# A nanobody against a Listeria BRCT domain, edit by edit

We begin with a nanobody of 126 residues, modelled against the edge of a β-strand and a neighbouring acidic helix. Its target is a BRCT domain-containing protein from Listeria.

The target: MAGEIICFTGKSRFIQSSMQEIAIINGAKISNNIQSSTTMLVVGEDAGSKLDKAQEKEIIIISDDEFMEMVGDNIIS

The starting nanobody: QVQLQESGGGLVQAGGSLRLSCAASERTSNLALVGWFRQGPGKEREFAAAIFWLNGRTYYADSVKGRFTISRDNDKNTVYLQMNSLKPDDTAVYYCAASRTFLGGTYGEEALYSYWGQGTQVTVSS

In silico complex, binder last:
């Protein structure tokens, strides 16, 4: 996750602040909005305008479930 | 815009092997999924394999599991499909495809993939 600047949006079964802490522990930074520096958007349900903006800016978009699976792989190793 | 270029197709005897390559015009680190689809004669295009770029996890259609291996080379922005134990039914045009989006169990859906190569022909003779 080093070098990633991650924005979280939408309704998630995971607590957003917990996902943010996990991202930080894995070497990422948090972006509260889609900015020129944002590298990844993690989406839950009903992501809204941030999803559209991420698509327009060609930012990587993954689900909250995929994010948690990915960091679980990294943490366990 | 991502441009994808396949190579490595050709004619091979049943039981043989081929390795396909897909070169991307951008760094593949800006992509979530890169995969391969194939379309045999008179058939609809179907999913074969994909790799989730961020963690390297791989996904395969049941028809190719154990015979095909997808892999990547981050330095070359290239994805490979190693095809072993080839059968005549594997005859198809093989397309490289990519997406900046991965929302879980959608890795095999064509609609997820926004970027496509022109395809490379693989023919397996008996």
């Amino acid at each position: 996750m080093a070098g990633e600047i991650i924005c979280f949006t939408g309704k998630s079964r995971f607590i957003q602040s917990s996902m943010q802490e996990i991202a930080i522990i894995n070497g990422a930074k948090i972006s509260n909005n889609i900015q020129s520096s944002t590298t990844m958007l993690v989406v839950g349900e009903d992501a809204g305008s941030k999803l559209d903006k991420a698509q327009e800016k060609e930012i990587i978009i993954i689900s909250d479930d995929e994010f948690m699976e990915m960091v679980g792989d990294n943490i366990i190793s | 815009q991502v441009q994808l270029q396949e190579s490595g197709g050709g004619l091979v005897q049943a039981g043989g092997s081929l390795r396909l390559s897909c070169a991307a015009s951008e760094r593949t680190s800006n992509l979530a999924l890169v995969g391969w689809f194939r379309q045999g004669p008179g058939k609809e295009r179907e999913f074969a394999a994909a790799i989730f770029w961020l963690n390297g996890r791989t996904y395969y259609a049941d028809s190719v599991k154990g015979r095909f291996t997808i892999s990547r080379d981050n330095d070359k922005n290239t994805v490979y499909l190693q095809m072993n134990s080839l059968k005549p039914d594997d005859t198809a045009v093989y397309y490289c495809a990519a997406s900046r989006t991965f929302l879980g169990g959608t890795y095999g859906e064509e609609a997820l993939y926004s970027y496509w190569g022109q395809g490379t022909q693989v023919t397996v003779s008996s």

Numbering runs sequentially along each chain, without an antibody scheme. Every structure, and every verdict on whether binding rises, falls or holds, is computed rather than measured.

In CDR3, the backbone of Arg100 and Phe102 hydrogen-bonds to the target's strand at Ile61 and Ser63, and Arg100 forms a salt bridge with its Glu58. In CDR2, Phe52 and Leu54 rest on the target's Ile62 and Met70, while Arg57 pairs with Glu69 and Asp73 on the helix.

Each round edits the best design so far, which we call the reference. Edited residues always belong to the binder, and the residues they touch belong to the target.

## Round 1

We change Arg57 to Met, Thr101 to Lys, Leu103 to Thr and Gly104 to Met. Arg57 holds its two salt bridges, Thr101 lies against Ile61, Leu103 covers Ile62 and Ser63, and Gly104 grazes Ser63 and Glu66.

This variant is predicted to be far less able to bind, and it finds no reliable pose. Losing a positive charge beside two acids is a plausible cause, though any of the edits could contribute.

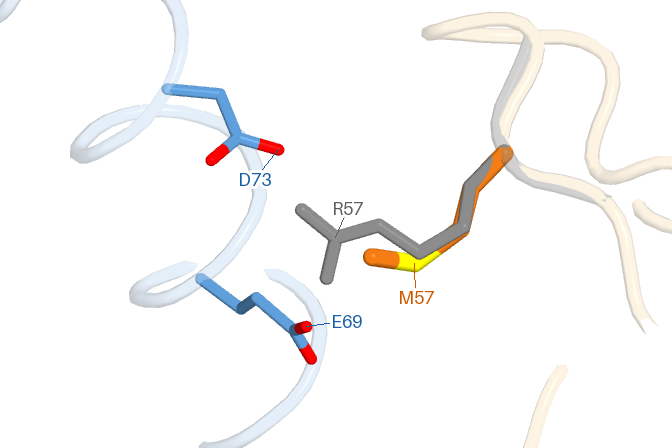
Arg57 to Met near the target's Glu69 and Asp73, with the variant laid onto the earlier pose (old side chain gray, new orange, target residues blue). The close-ups each come from a single predicted structure, whose polar contacts are dashed; some don't hold up in repeat predictions, and the text doesn't count them.

## Round 2

Now it is Leu54 to Gln, Arg100 to Thr, Leu103 to Met and Gly104 to Asp. Leu54 sits on the target's Met70, Arg100 pairs with Glu58, and the other two lie near Ser63.

So, variant versus reference: the variant is expected to bind much more weakly. Its placement is uncertain, but removing a positive charge and adding a negative one probably suits this acidic surface poorly.

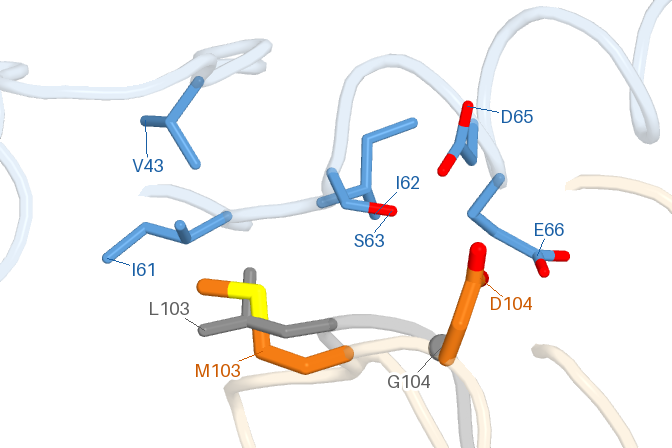
Leu103 to Met and Gly104 to Asp, with the target's Ile62, Ser63, Asp65 and Glu66.

## Round 3

Here we take Ala32 to Phe and Leu103 to Phe. Ala32 just reaches the target's Ile60, and Leu103 leans on Ile62 and Ser63.

With two new rings on the binder, predicted binding is sharply down. No convincing pose emerges, and one or both rings may be too bulky.

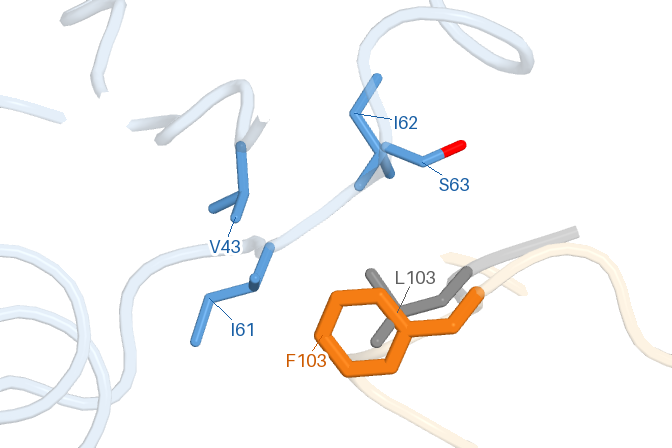
Leu103 to Phe, with the target's Val43, Ile61, Ile62 and Ser63.

## Round 4

The edits are Ser29 to Gly, Asn55 to Thr, Thr101 to Asn and Gly104 to Ser. Thr101 packs against the target's Ile61. The others make glancing contacts: Ser29 with Ile60, Asn55 with Met70 and Asp73, and Gly104 with Ser63 and Glu66.

For this variant, computed affinity falls relative to the reference, and the pose is unresolved. Asparagine may fit Ile61 less well than threonine, with its methyl group, but nothing isolates that edit.

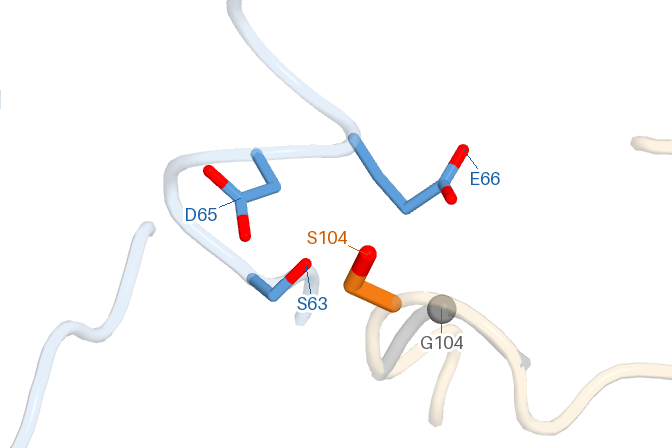
Gly104 to Ser, with the target's Ser63, Asp65 and Glu66.

## Round 5

We change Leu31, which brushes the target's Ile60, to Asp, and Leu54, which rests on Met70, to Phe.

The pair is predicted to leave the nanobody much less able to bind, with no trustworthy pose. A charge beside Ile60 could be costly, and so could crowding at Met70.

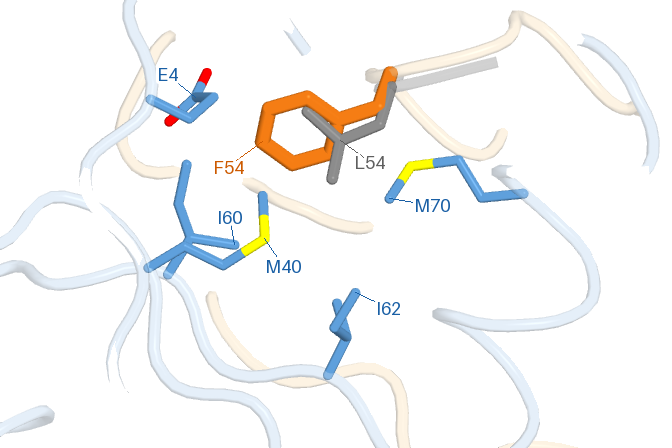
Leu54 to Phe, with the target's Met40, Ile60, Ile62 and Met70.

## Round 6

We try Phe102 to Ser and Gly104 to Asn. Phe102 pairs with the strand and lays its ring on the target's Glu66, which Gly104 only skims.

Variant and reference are expected to bind about equally. Ser102 keeps the backbone bonds and hydrogen-bonds to Glu66, while Asn104 bonds to Ser63 and Asp65. The binder's Ala32 settles onto Ile60, but Leu103 leaves Ile62. New polar contacts seem to balance lost packing.

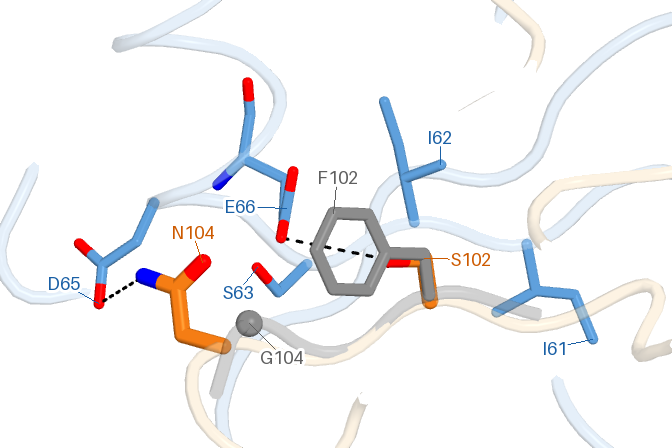
Phe102 to Ser and Gly104 to Asn, with the target's Ile61, Ser63, Asp65 and Glu66.

## Round 7

Next come Arg57 to Lys and Gly104 to Asn. Arg57 bridges the target's Glu69 and Asp73, and Gly104 hovers near Ser63 and Glu66.

With these edits, modelled binding is roughly flat. Lys57 keeps only the Glu69 bridge, Asn104 makes just faint contacts, and the binder's Asn55 now packs against Met70. In this setting, one salt bridge appears to be enough.

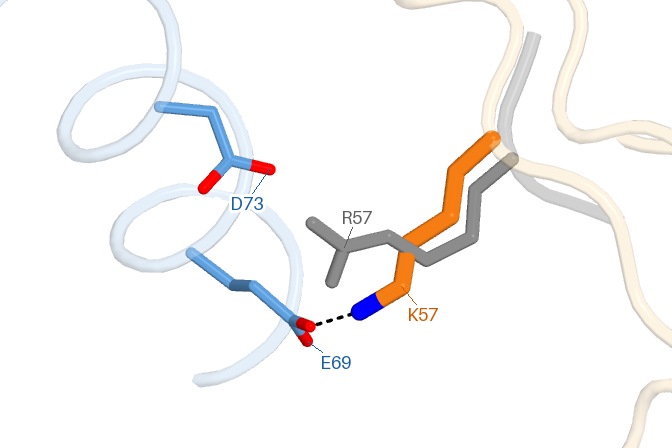
Arg57 to Lys, with the target's Glu69 and Asp73.

## Round 8

We take Leu31 to Met and Leu103 to Val. The first grazes the target's Ile60, and the second covers Ile62 and Ser63.

Predicted affinity stays about level. Met31 remains peripheral, Val103 keeps Ser63 but gives up Ile62, and Gly104 gains a backbone hydrogen bond to Ser63. Apparently a smaller aliphatic side chain can serve at position 103.

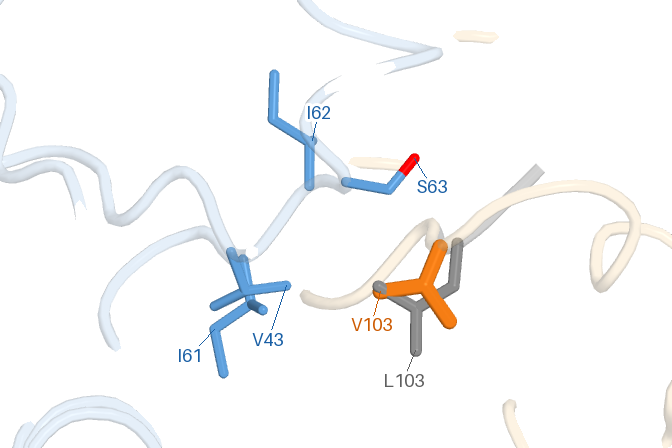
Leu103 to Val, with the target's Val43, Ile61, Ile62 and Ser63.

## Round 9

Now Arg57 goes to Asn and Phe102 to Thr. The arginine binds the target's Glu69 and Asp73, and the phenylalanine joins the strand and rests on Glu66.

This variant is predicted to be far less able to bind, and it cannot be placed reliably. As in round 1, position 57 loses its charge, although threonine's branched side chain could also be at fault.

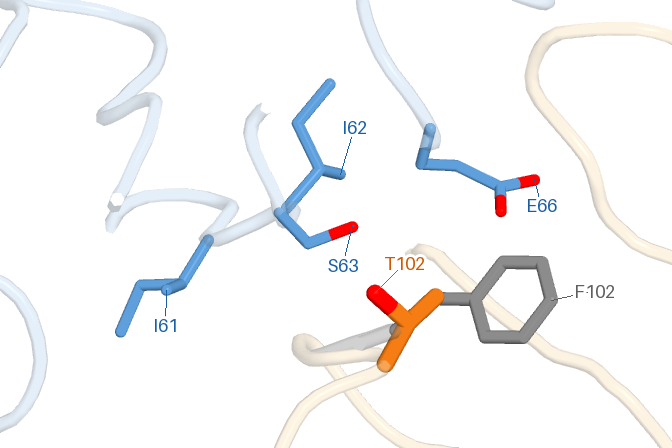
Phe102 to Thr, with the target's Ile61, Ile62, Ser63 and Glu66.

## Round 10

We combine Asn30 to Arg, Leu31 to Phe, Phe102 to Ser and Gly104 to Asn. The two CDR1 residues only brush the target's Ile60, while Phe102 and Gly104 lie by Ser63 and Glu66.

Against the reference, the variant is expected to bind more tightly, so we carry all four edits forward. Arg30 forms a salt bridge with Glu4 and packs on Ile60, whereas Phe31 stays peripheral. Ser102 and Asn104 repeat their hydrogen bonds from round 6, and Leu103 again leaves Ile62.

Since the CDR3 pair alone was neutral, adding the CDR1 pair makes the difference, most plausibly through the new salt bridge.

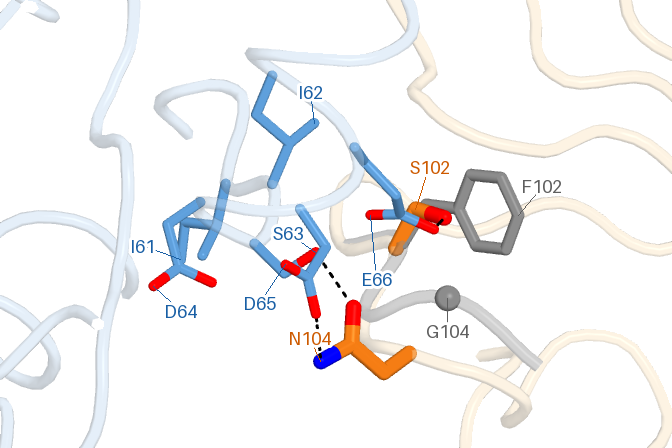
Phe102 to Ser and Gly104 to Asn, with the target's Ile61, Ser63, Asp65 and Glu66.

## Round 11

The edits are Arg30 to Thr, Phe52 to Ser, Asn104 to Leu and Tyr115 to Phe. Arg30 engages the target's Glu4 and Ile60, Phe52 covers Ile62, Asn104 bonds to Ser63 and Asp65, and Tyr115 grazes Glu58.

Predicted binding is steeply down, with no dependable pose. Giving up a salt bridge, a packing ring and hydrogen bonds together is probably too much.

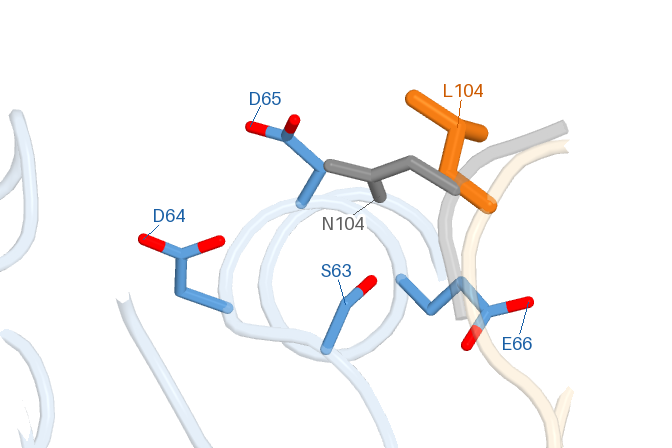
Asn104 to Leu, with the target's Ser63, Asp64, Asp65 and Glu66.

## Round 12

We change Thr101 to Phe and Leu103 to Glu. They rest on the target's Ile61 and Ser63, respectively.

Computed affinity falls a long way, and the model settles on no clear pose. The ring may crowd the strand, or the glutamate may be repelled by nearby acids such as Glu66.

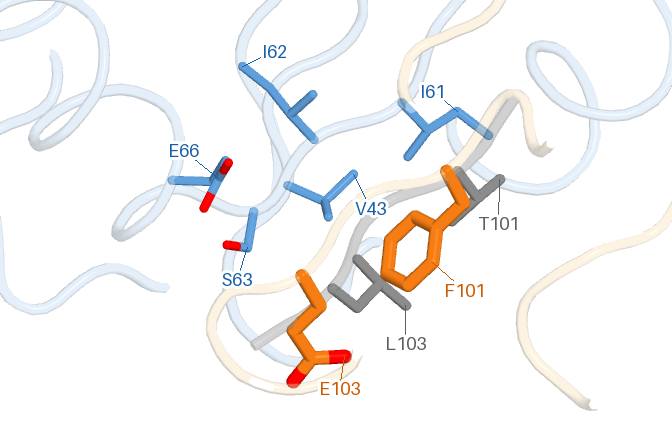
Leu103 to Glu and Thr101 to Phe, with the target's Val43, Ile61, Ser63 and Glu66.

## Round 13

Here we have Arg30 to Asn, Asn55 to Leu, Thr101 to Ile and Asn104 to Arg. Going in, Arg30 holds the target's Glu4 and Ile60, Asn55 meets Met70 and Asp73, Thr101 meets Ile61, and Asn104 bonds to Ser63 and Asp65.

The variant is predicted to be less able to bind. Yet Leu55 packs along the helix, Ile101 adds the target's Gln55, and Arg104 bridges Asp64 and Asp65. Meanwhile, Asn30 loses Glu4, the hydrogen bond to Asp73 goes, and the binder's Leu54 leaves Ile62. Those losses seem to outweigh the gains, so salt bridges may not be interchangeable.

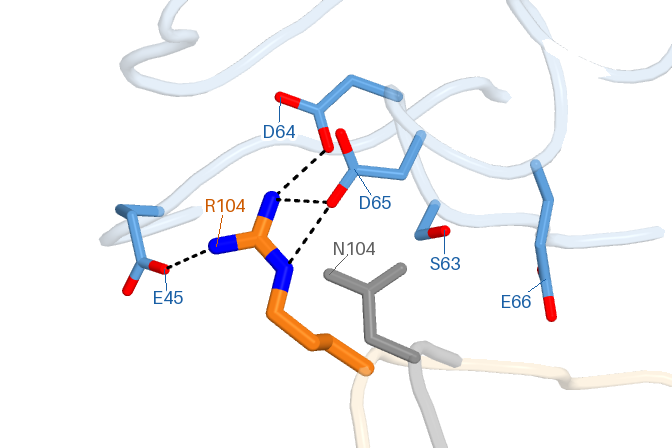
Asn104 to Arg, with the target's Ser63, Asp64, Asp65 and Glu66.

## Round 14

We take Ser29 to Asp and Leu54 to Asn. Ser29 has no lasting contact, while Leu54 packs against the target's Ile62 and Met70.

The variant is expected to bind more tightly, and it becomes the reference. Asp29 merely grazes Ile60, Asn54 grazes Met1, and Arg30 comes off Ile60. But look at the binder's unedited Trp53, which now packs against Glu4, Met40 and Ile60. Removing the leucine may let this larger ring settle in, though the two edits are never tested apart.

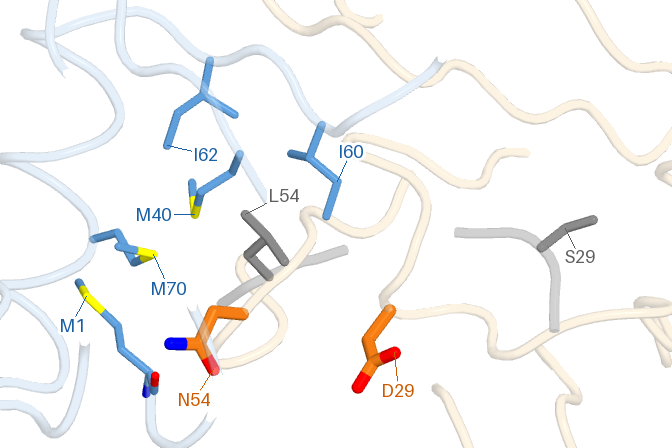
Leu54 to Asn and Ser29 to Asp, with the target's Met1, Met40, Ile60, Ile62 and Met70.

## Round 15

Now we try Asn54 to His, Arg57 to Tyr, Ser102 to Thr and Leu103 to His. Arg57 bridges the target's Glu69 and Asp73, and Ser102 bonds to the strand and Glu66. Asn54 lightly touches Met1, as Leu103 does Val43, Ser63 and Glu66.

Modelled binding is far down, and the pose is uncertain. The suspects from round 9 return: no charge at position 57, and threonine at 102.

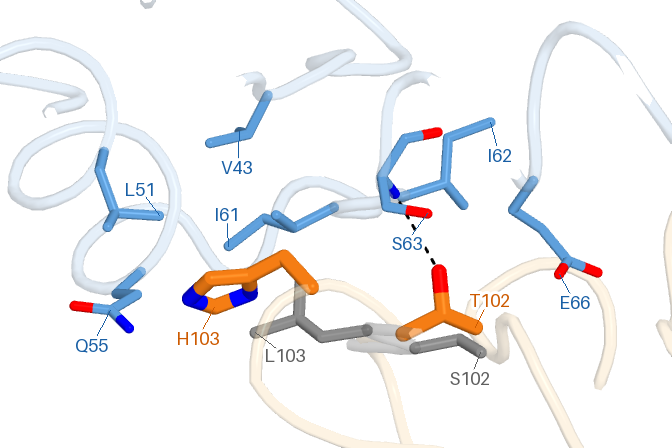
Ser102 to Thr and Leu103 to His, with the target's Val43, Ile61, Ser63 and Glu66.

## Round 16

The edits are Phe31 to Met and Trp53 to Phe. Phe31 skims the target's Ile60, and Trp53 spans Glu4, Met40, Ile60 and Met70.

Predicted affinity falls. Met31 makes no persistent contact, and Phe53 keeps the hydrophobic partners but loses Glu4, although Arg30 gains a hydrogen bond to the backbone of Thr39. Methionine at 31 was tolerated in round 8, which points tentatively to the smaller ring.

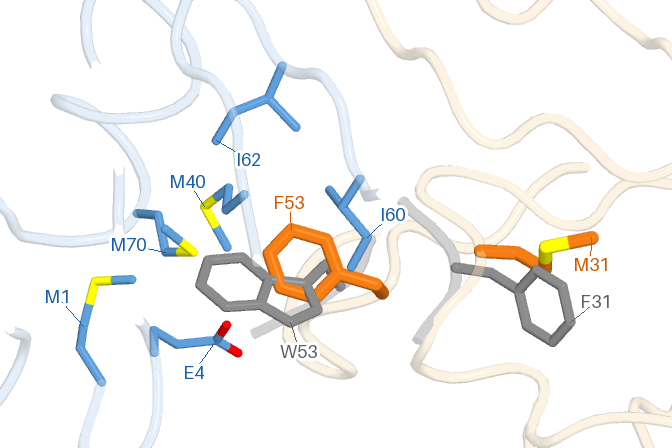
Trp53 to Phe and Phe31 to Met, with the target's Glu4, Met40, Ile60 and Met70.

## Round 17

We change Arg57 to Lys and Ser102 to Phe. The arginine pairs with the target's Glu69 and Asp73, and the serine bonds to the strand and Glu66.

This variant is predicted to be much less able to bind. Lys57 keeps only Glu69, Phe102 trades the Glu66 hydrogen bond for packing, and Trp53 loses Glu4, Met40 and Ile60. Both residues were acceptable earlier, so their effect seems to depend on context. The contacts do not explain why Trp53 lets go.

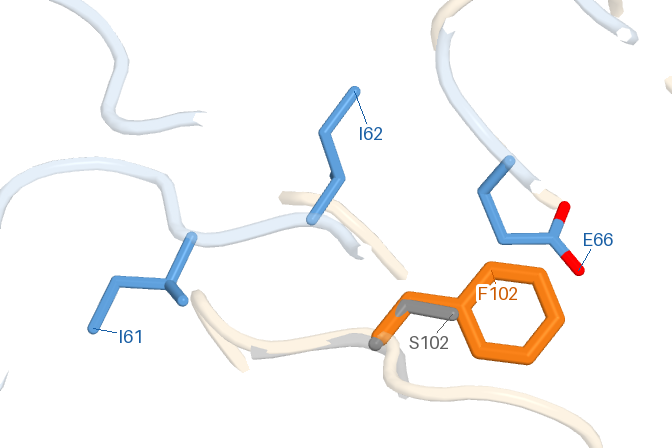
Ser102 to Phe, with the target's Ile61, Ile62 and Glu66.

## Round 18

We take Asn55 to Arg, Ser102 to Asp, Leu103 to Trp and Tyr115 to Phe. Ser102 and Tyr115 hydrogen-bond to the target's Glu66 and Glu58, respectively. Asn55 brushes Met70, Asp73 and Asn74, and Leu103 brushes Val43, Ser63 and Glu66.

Against the reference, the variant is expected to bind far more weakly, and it has no credible pose. An acid facing Glu66, extra bulk at 103 and the missing tyrosine hydroxyl could all contribute.

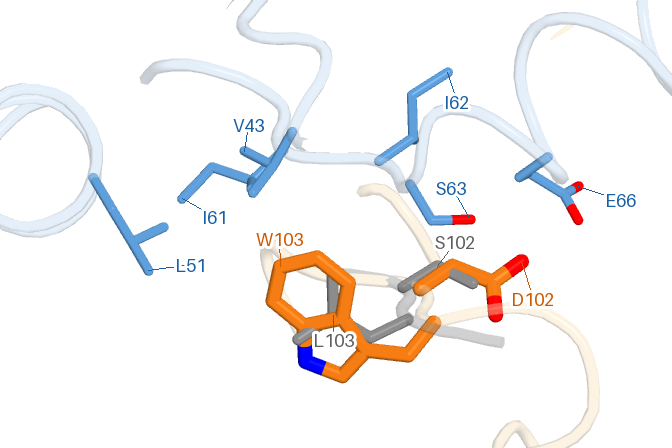
Ser102 to Asp and Leu103 to Trp, with the target's Val43, Ile61, Ser63 and Glu66.

## What this target wants

The best design comes from round 14: QVQLQESGGGLVQAGGSLRLSCAASERTDRFALVGWFRQGPGKEREFAAAIFWNNGRTYYADSVKGRFTISRDNDKNTVYLQMNSLKPDDTAVYYCAASRTSLNGTYGEEALYSYWGQGTQVTVSS

It carries Ser29 to Asp, Asn30 to Arg, Leu31 to Phe, Leu54 to Asn, Phe102 to Ser and Gly104 to Asn. Its predicted binding is far better than at the start, though the modelled interface is only moderately certain.

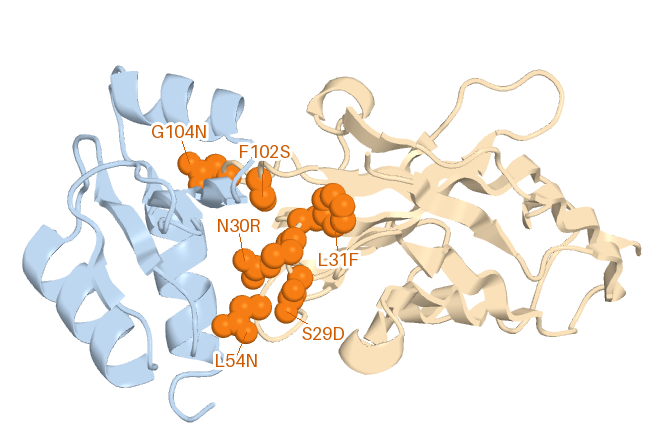
The whole final complex, with the target pale blue, the binder pale orange and side chains that differ from the start as orange spheres.

The predictions favor a CDR3 whose backbone, at positions 100 and 102, pairs with the target's Ile61 and Ser63. Along it go compact side chains: Thr101 on Ile61, Ser102 bonding to Glu66, and Asn104 bonding to Ser63.

They favor aromatic rings on the hydrophobic patch, with the binder's Phe52 over Ile62 and Met70, and Trp53 over Met40, Ile60 and Met70, apparently helped by a small polar neighbour at 54. Around that patch, they favor arginines facing the target's acids: Arg30 to Glu4, Arg57 to Glu69 and Asp73, and Arg100 to Glu58, which also accepts a hydrogen bond from Tyr115.

What to avoid is less certain, because edits always come in groups. Still, the predictions go against every variant that removes the charge at 57, puts an acid at 102, 103 or 104, places a ring at 103, or shrinks the ring at 52 or 53.